# Substitutions in a minibinder against a DinB family protein

The target was a DinB family protein from Flavobacteriales: MVRSTEGERMYGLFEDLYAGTPWLGVNIMSNLRTITASKAAARPLENCNTIWEIVHHMIRWRENVLKRVQDNVLETPQHNYIQEVVDTSLEAWQATLEELKNNQSDWKSFLESVTEQDLHKMYEPNRQDYYKHIHGILQHDAYHLGQIILLLKFV

The starting design was a 93-residue minibinder: SLEEIEELLEIVEEFYQGFEDYLDNPDKKDDFVDLLDRYDKENPEDEVVKFLVASLKKAIKYFEKGDDDAADIALMFLEGLIDVLQDFIDANN

The two are predicted to dock like this:
């Protein structure tokens, strides 16, 4: 099976948003690595998610979508993976960032080997192909990066 | 302040609509760049506005080279900003 050039292009965008040098001028890790656990847990805008809750939500959806595009059918989460963070220690924050790093590594491995045939496979529960799922998680990262950047002005 | 958040929301919504209008009709490029330049000039100390103006000008360049994903990324980033700003306003009105 020949590796997809579209998969390589999407990987490049995905890595740029994560820790690279995107045209956007910001990336996820450069912003997350500079904040403390207390700032990540802070709720500066009432009734808005914290940065930590957003990062958890991103990781869980990244895990879910990766499993979908690896031929698994999953139940829809009942609360959109939004969970209050109970342990707000530095060690817990570092563990959250390590989870994101490991998830990124898993995505890299998948995208480096994905084929054009893989991209056309269908995830039957929502009748969207794998390409749309991968593009969707890229857009999801961009959406939440905007939210993280704004929340950082208030912590 | 709530007033500052409301003003920022208005700006970001205009950037979103202006960029979307440009994507639908590239002849509107000069109108969109003029919009970006006006807000940049009117808000010389606002780091968010300055950042968005610079980023959207780059998004134009990437879109014109055929990078439709740069356009999608820019719109989603703006939508994330809009949703946080709107949620805060809704909670405080």
């Amino acid at each position: 099976m020949v590796r997809s050039t579209e998969g390589e292009r999407m990987y490049g965008l995905f890595e740029d948003l994560y820790a690279g040098t995107p045209w956007l001028g910001v990336n996820i890790m450069s912003n997350l690595r500079t904040i403390t656990a207390s700032k990540a847990a802070a709720r500066p805008l009432e009734n808005c998610n914290t940065i930590w809750e957003i990062v958890h939500h991103m990781i869980r959806w990244r895990e879910n979508v990766l499993k979908r595009v690896q031929d698994n059918v999953l139940e829809t989460p009942q609360h959109n993976y939004i969970q209050e963070v109970v342990d707000t220690s530095l060690e817990a924050w570092q563990a959250t960032l390590e989870e994101l790093k490991n998830n990124q590594s898993d995505w890299k491995s998948f995208l480096e080997s994905v084929t054009e045939q893989d991209l056309h496979k269908m995830y039957e529960p929502n009748r969207q192909d794998y390409y749309k799922h991968i593009h969707g998680i890229l857009q999801h990262d961009a959406y939440h990066l905007g939210q993280i950047i704004l929340l950082l002005k208030f912590v | 302040s709530l007033e500052e958040i409301e003003e920022l929301l208005e700006i970001v919504e205009e950037f979103y609509q202006g960029f979307e209008d440009y994507l639908d009709n590239p002849d509107k490029k000069d109108d969109f760049v003029d919009l970006l330049d006006r807000y940049d000039k009117e808000n010389p100390e606002d780091e968010v506005v300055k950042f968005l103006v610079a980023s959207l000008k780059k998004a134009i360049k990437y879109f014109e080279k055929g990078d439709d994903d740069a356009a999608d990324i820019a719109l989603m980033f703006l939508e994330g900003l809009i949703d946080v700003l709107q949620d805060f306003i809704d909670a405080n009105n």

Binder helix 4 lay along the target helix carrying His135 to Phe154 and ended near the target's Leu45 loop. Binder helix 3 met a second target loop at Trp23 and Leu24.

All structures and binding changes here were computed, not measured. Each variant was built on the best design so far, called the reference, and compared with it. Substitutions always refer to binder residues.

## Tyr62Trp + Phe77Leu

Tyr62 in helix 3 rested against target Trp23, while Phe77 in helix 4 covered target Leu24, Leu145, Gly146 and Ile149. Our model suggested that the pair did not appreciably affect recognition. Trp62 kept its partner, and Leu77 retained only Leu24 and Gly146. Binder Phe51 picked up target Ile149, perhaps compensating.

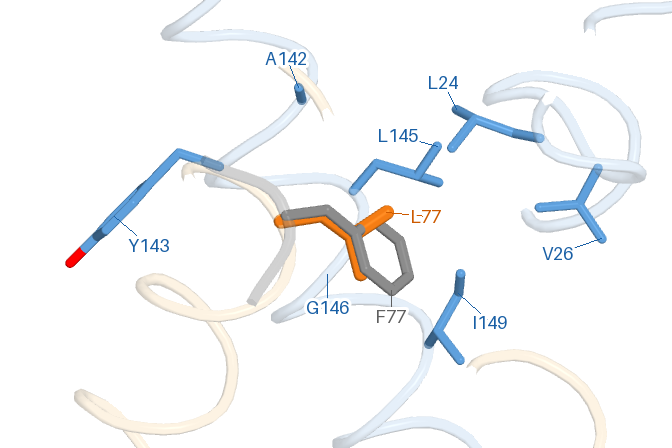
Phe77Leu, with the old side chain gray, the new one orange, and target residues including Leu24, Gly146 and Ile149 blue. These views use one predicted model apiece and draw its polar contacts as dashes; the description keeps to bonds found in a majority of the models.

## Met76Leu + Phe88Tyr

In helix 4, Met76 touched target Gln139 and Tyr143, and Phe88 touched target Leu45. With these substitutions, the target was predicted to find an essentially unchanged partner. Both replacements kept those contacts, probably because they preserved similar size and character.

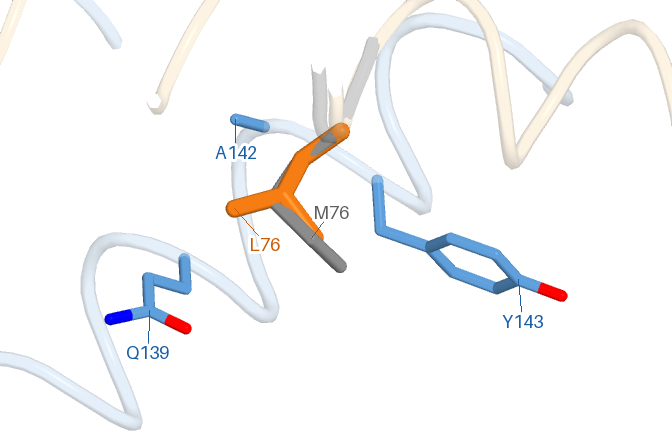
Met76Leu beside target Gln139, Ala142 and Tyr143.

## Ala70Phe + Leu81Phe

Also in helix 4, Ala70 adjoined target Trp23, and Leu81 met target Gly146 and Leu150. The computed call: worse. Both rings kept these neighbors, but binder Asp69 lost target Leu13. The added bulk may have crowded one or both sites.

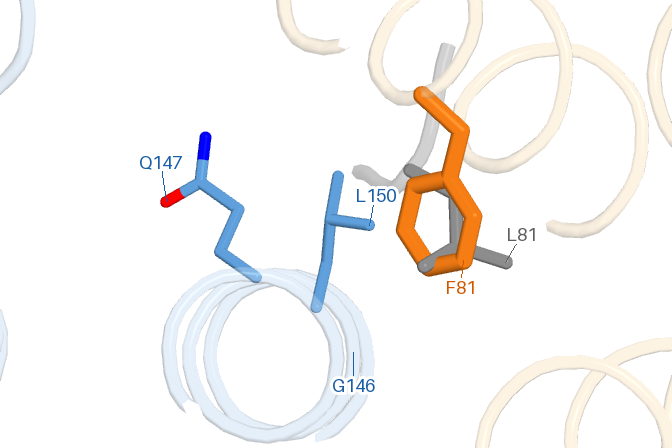
Leu81Phe near target Gly146, Gln147 and Leu150.

## Lys58Asn + Ile73Leu

Lys58 in helix 3 leaned on target Trp23, and Ile73 in helix 4 touched target Trp23 and Ala142. Our model suggested that the pair enhanced recognition, and it became the reference.

Asn58 added a hydrogen bond to the Trp23 backbone, while Leu73 additionally reached target Leu138 and Gln139. A short amide suits an exposed backbone, and leucine's different branching may have fitted better between loop and helix. Either could explain the gain.

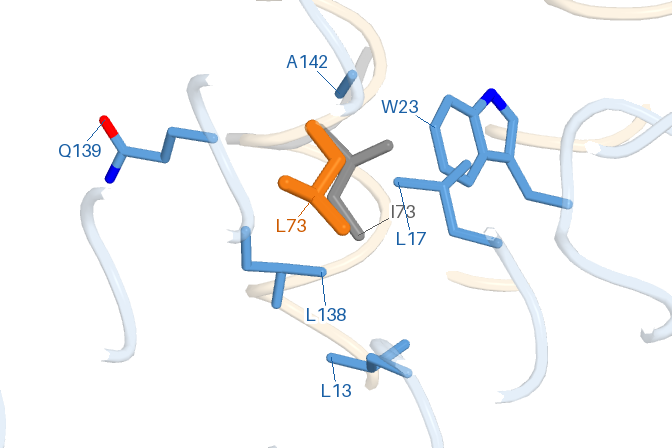
Ile73Leu among target Trp23, Leu138, Gln139 and Ala142.

## Phe77Leu + Leu81Ala

Phe77 now contacted target Trp23, Leu24, Leu145, Gly146 and Ile149, and Leu81 met target Gly146 and Leu150. Once both were shortened, the binder was expected to be about as tight a partner. Leu77 lost Trp23 and Ile149, and Ala81 kept only Leu150. A new salt bridge from binder Asp46 to target Lys153 may have offset this.

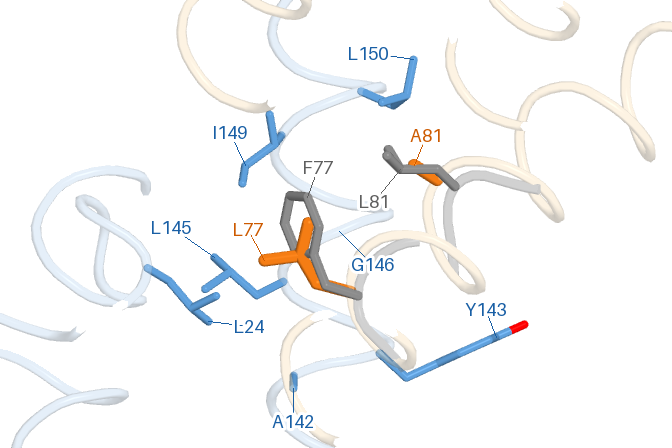
Phe77Leu + Leu81Ala facing target Leu24, Gly146 and Leu150.

## Gly80Met + Phe88His

The backbone of Gly80 in helix 4 hydrogen-bonded to target Gln147, and Phe88 rested on target Leu45. The predicted call: far worse. Met80 pressed against target Tyr143 and Gln147, while His88 added a hydrogen bond to the target Glu46 backbone. The binder shifted, and its Asp69 lost a salt bridge to target Arg9. A side chain at 80 may have wedged the helices apart.

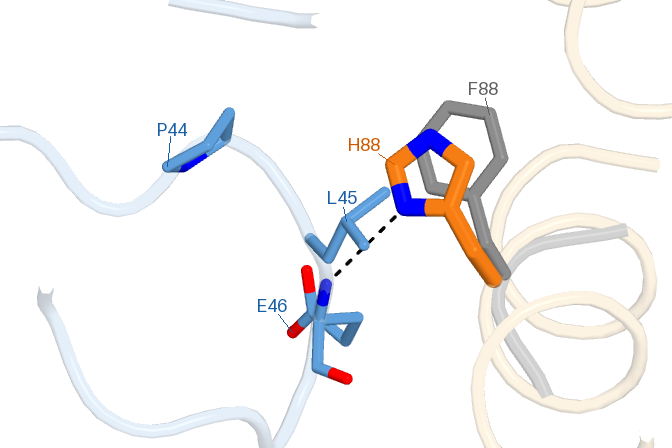
Phe88His near target Leu45 and Glu46, with the old binder laid onto the new pose.

## Asp67Ile + Phe77Trp

Asp67, in a binder loop, grazed target Leu13, while Phe77 spanned the target's Trp23 loop and adjacent helix. Our model suggested that the pair greatly hindered recognition. Ile67 found no lasting contact, and Trp77 kept only target Leu24 and Gly146. Leucine had been tolerated with similarly reduced contacts, so tryptophan's bulk or the loop substitution seemed likelier causes.

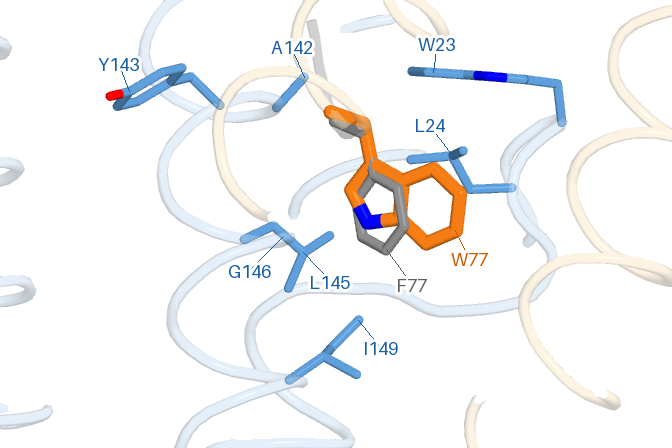
Phe77Trp among target Trp23, Leu24, Gly146 and Ile149.

## Leu73Val + Glu79Ala

Leu73 nestled among target Trp23, Leu138, Gln139 and Ala142, and Glu79, farther along helix 4, touched target Tyr143. With this pair, the target was predicted to find a looser partner. Ala79 still met Tyr143, but Val73 lost Leu138 and Gln139, suggesting that valine was too short.

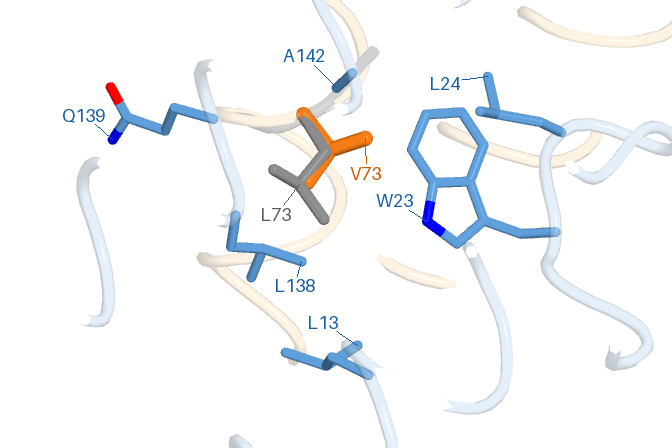
Leu73Val near target Trp23, Leu138 and Ala142.

## Leu73Phe + Asp83Leu

Leu73 occupied that same pocket, while Asp83 in helix 4 hydrogen-bonded to target Tyr143. The modelled call: far worse. Phe73 gained target Leu13 but left Gln139 and Ala142. Leu83 could not supply the hydrogen bond and only brushed Tyr143. Poor ring fit, the missing bond or both may have been responsible.

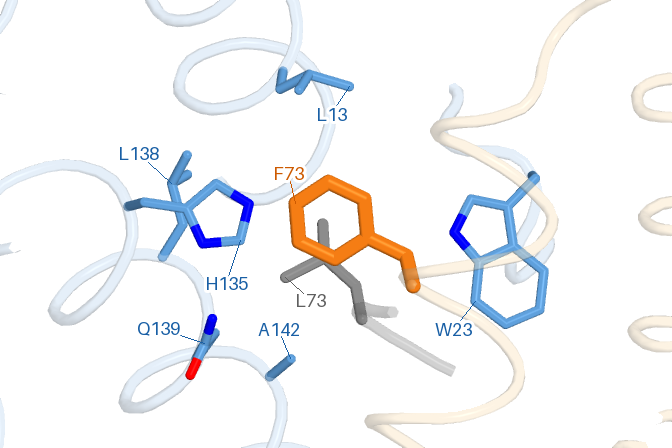
Leu73Phe beside target Leu13, Trp23 and Leu138.

## Asp67Leu + Leu85Ala

Asp67 scarcely reached target Leu13, and Leu85 in helix 4 lay against target Leu150. Our model suggested little effect on recognition. Leu67 settled onto Leu13 as Ala85 largely released Leu150, so one hydrophobic contact may have replaced another.

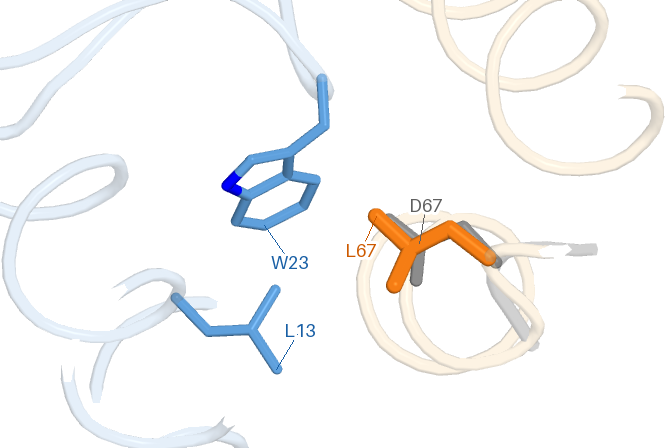
Asp67Leu near target Leu13 and Trp23.

## Asn58Met + Ala91Ser

Asn58 bonded to the target Trp23 backbone, and Ala91, at the end of helix 4, touched target Asn47. With both substituted, the binder was expected to be a much looser partner. It could not be placed reliably on the target, so no contacts explained the result, although methionine cannot reproduce the amide's hydrogen bonding.

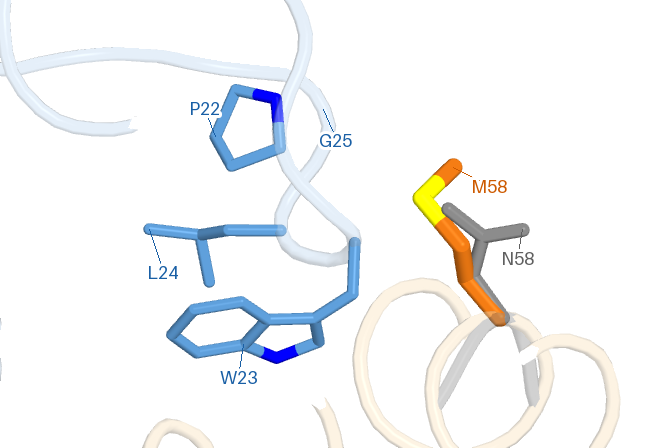
Asn58Met near target Trp23 and Leu24, with the variant laid onto the earlier design's pose.

## Asn58Lys + Gly80Ala

Asn58 and Gly80 made hydrogen bonds to target Trp23 and Gln147, respectively. The computed call: far worse. Both bonds disappeared, leaving Lys58 against Trp23 and Ala80 against target Tyr143 and Gly146. Besides those losses, even a methyl group may have crowded the helices.

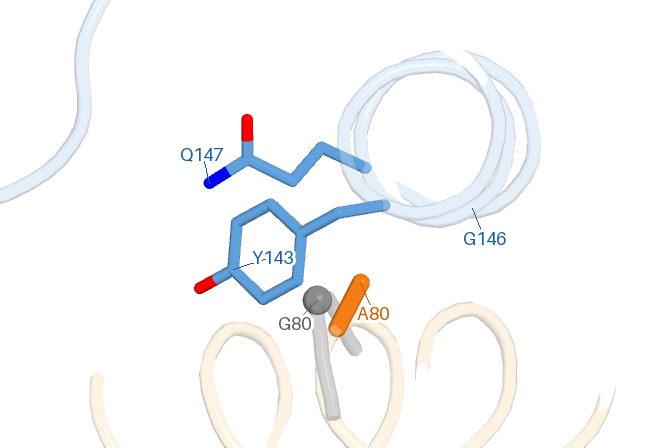
Gly80Ala facing target Tyr143, Gly146 and Gln147.

## Met76Ala + Leu81Ile

Met76 lay across target Gln139 and Tyr143, and Leu81 across target Gly146 and Leu150. Our model suggested that the pair enhanced recognition, and it was carried forward in the new reference.

Both replacements kept those partners, and binder Asp72 regained contact with target His135. Trimming methionine or moving leucine's branch may have seated helix 4 more comfortably, but the contacts did not show which mattered.

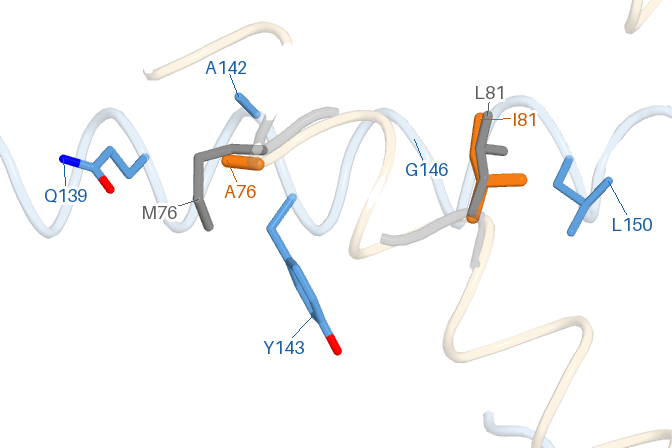
Met76Ala + Leu81Ile along target Gln139, Tyr143, Gly146 and Leu150.

## Ile5Phe + Gly80Tyr

Ile5 in helix 1 touched target Phe154, and the Gly80 backbone bonded to target Gln147. With these rings installed, the target was predicted to find a looser partner. Phe5 added target Lys153, and Tyr80 met target Gln147 and Leu150. However, the binder moved, and its Ser55 and Asn58 lost their hydrogen bonds to the target loop, again suggesting crowding at 80.

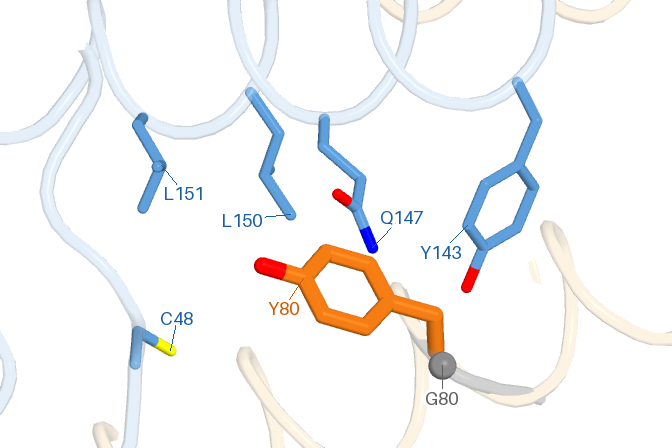
Gly80Tyr near target Gln147 and Leu150, with the old binder laid onto the new pose.

## Val48Met + Ala59Ile

In helix 3, Val48 contacted target Lys153, and Ala59 skimmed target Trp23. The predicted call: far worse. Met48 switched to target Ile149 and Leu150, Ile59 made no consistent contact, and binder Asp69 lost its salt bridge to target Arg9. The larger side chains may have disturbed how the helices sat.

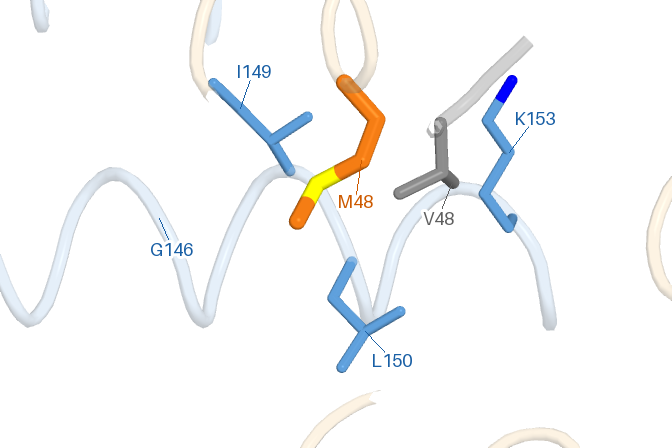
Val48Met beside target Ile149, Leu150 and Lys153.

## Tyr62Gly + Phe88Met

Tyr62 flanked target Trp23, and Phe88 touched target Leu45. Our model suggested that recognition stayed about the same. Gly62 hardly reached Trp23, and binder Asn58 lost its hydrogen bond. In possible compensation, binder Lys61, Lys65 and Asp67 engaged Trp23, and Met88 added target Phe154.

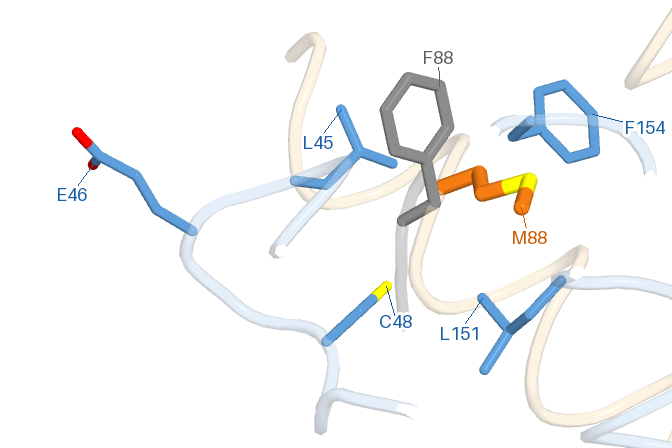
Phe88Met near target Leu45 and Phe154.

## Asp87Lys + Phe88Met

Asp87 in helix 4 lightly touched target Asn47 and Cys48, next to Phe88 on target Leu45. With this pair, the binder was expected to remain a similar partner. Lys87 lay against Asn47 and Cys48, with a backbone hydrogen bond to Asn47, and Met88 reached target Phe154. Contacts lost at binder Ile5, Gly80 and Ala91 may have cancelled these gains.

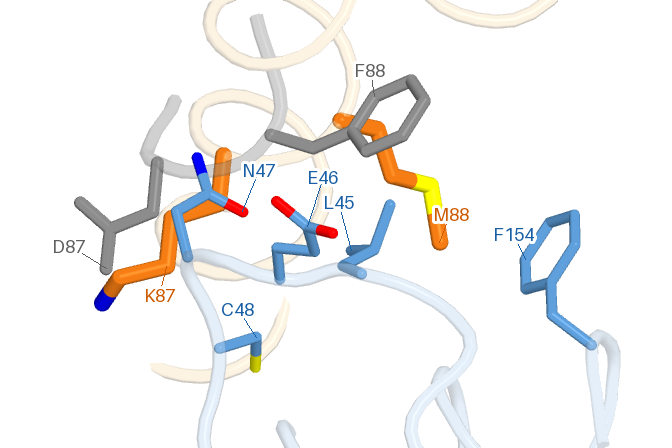
Asp87Lys + Phe88Met beside target Leu45, Asn47, Cys48 and Phe154.

## What this target wants from a binder

The best design overall carried Lys58Asn + Ile73Leu + Met76Ala + Leu81Ile. It had a confidently modelled interface and was predicted to bind better than the start.

Its sequence was: SLEEIEELLEIVEEFYQGFEDYLDNPDKKDDFVDLLDRYDKENPEDEVVKFLVASLKNAIKYFEKGDDDAADLALAFLEGIIDVLQDFIDANN

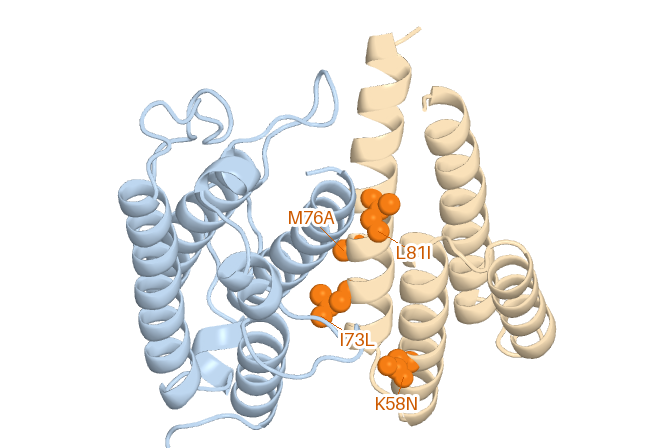
The final complex, with the target pale blue, the binder pale orange and side chains differing from the start as orange spheres.

The predictions favored a closely seated helix 4, with leucine at binder position 73, glycine at 80, and alanine at 76 together with isoleucine at 81. Phenylalanine or leucine served at 77. Around this core, they favored polar links from binder Ser55 and Asn58 to the target's Trp23 loop, Asp69 to target Arg9 and His135, and Asp83 to target Tyr143. Binder positions 62, 85, 87 and 88 tolerated some change.

The predictions disfavored every side chain tried at 80, valine or phenylalanine at 73, tryptophan at 77, methionine or lysine at 58, and added bulk at 48 with 59 or at 70 with 81. Because substitutions came in pairs, these individual preferences remained inferences. Overall, a snug fit appeared to matter more than larger side chains.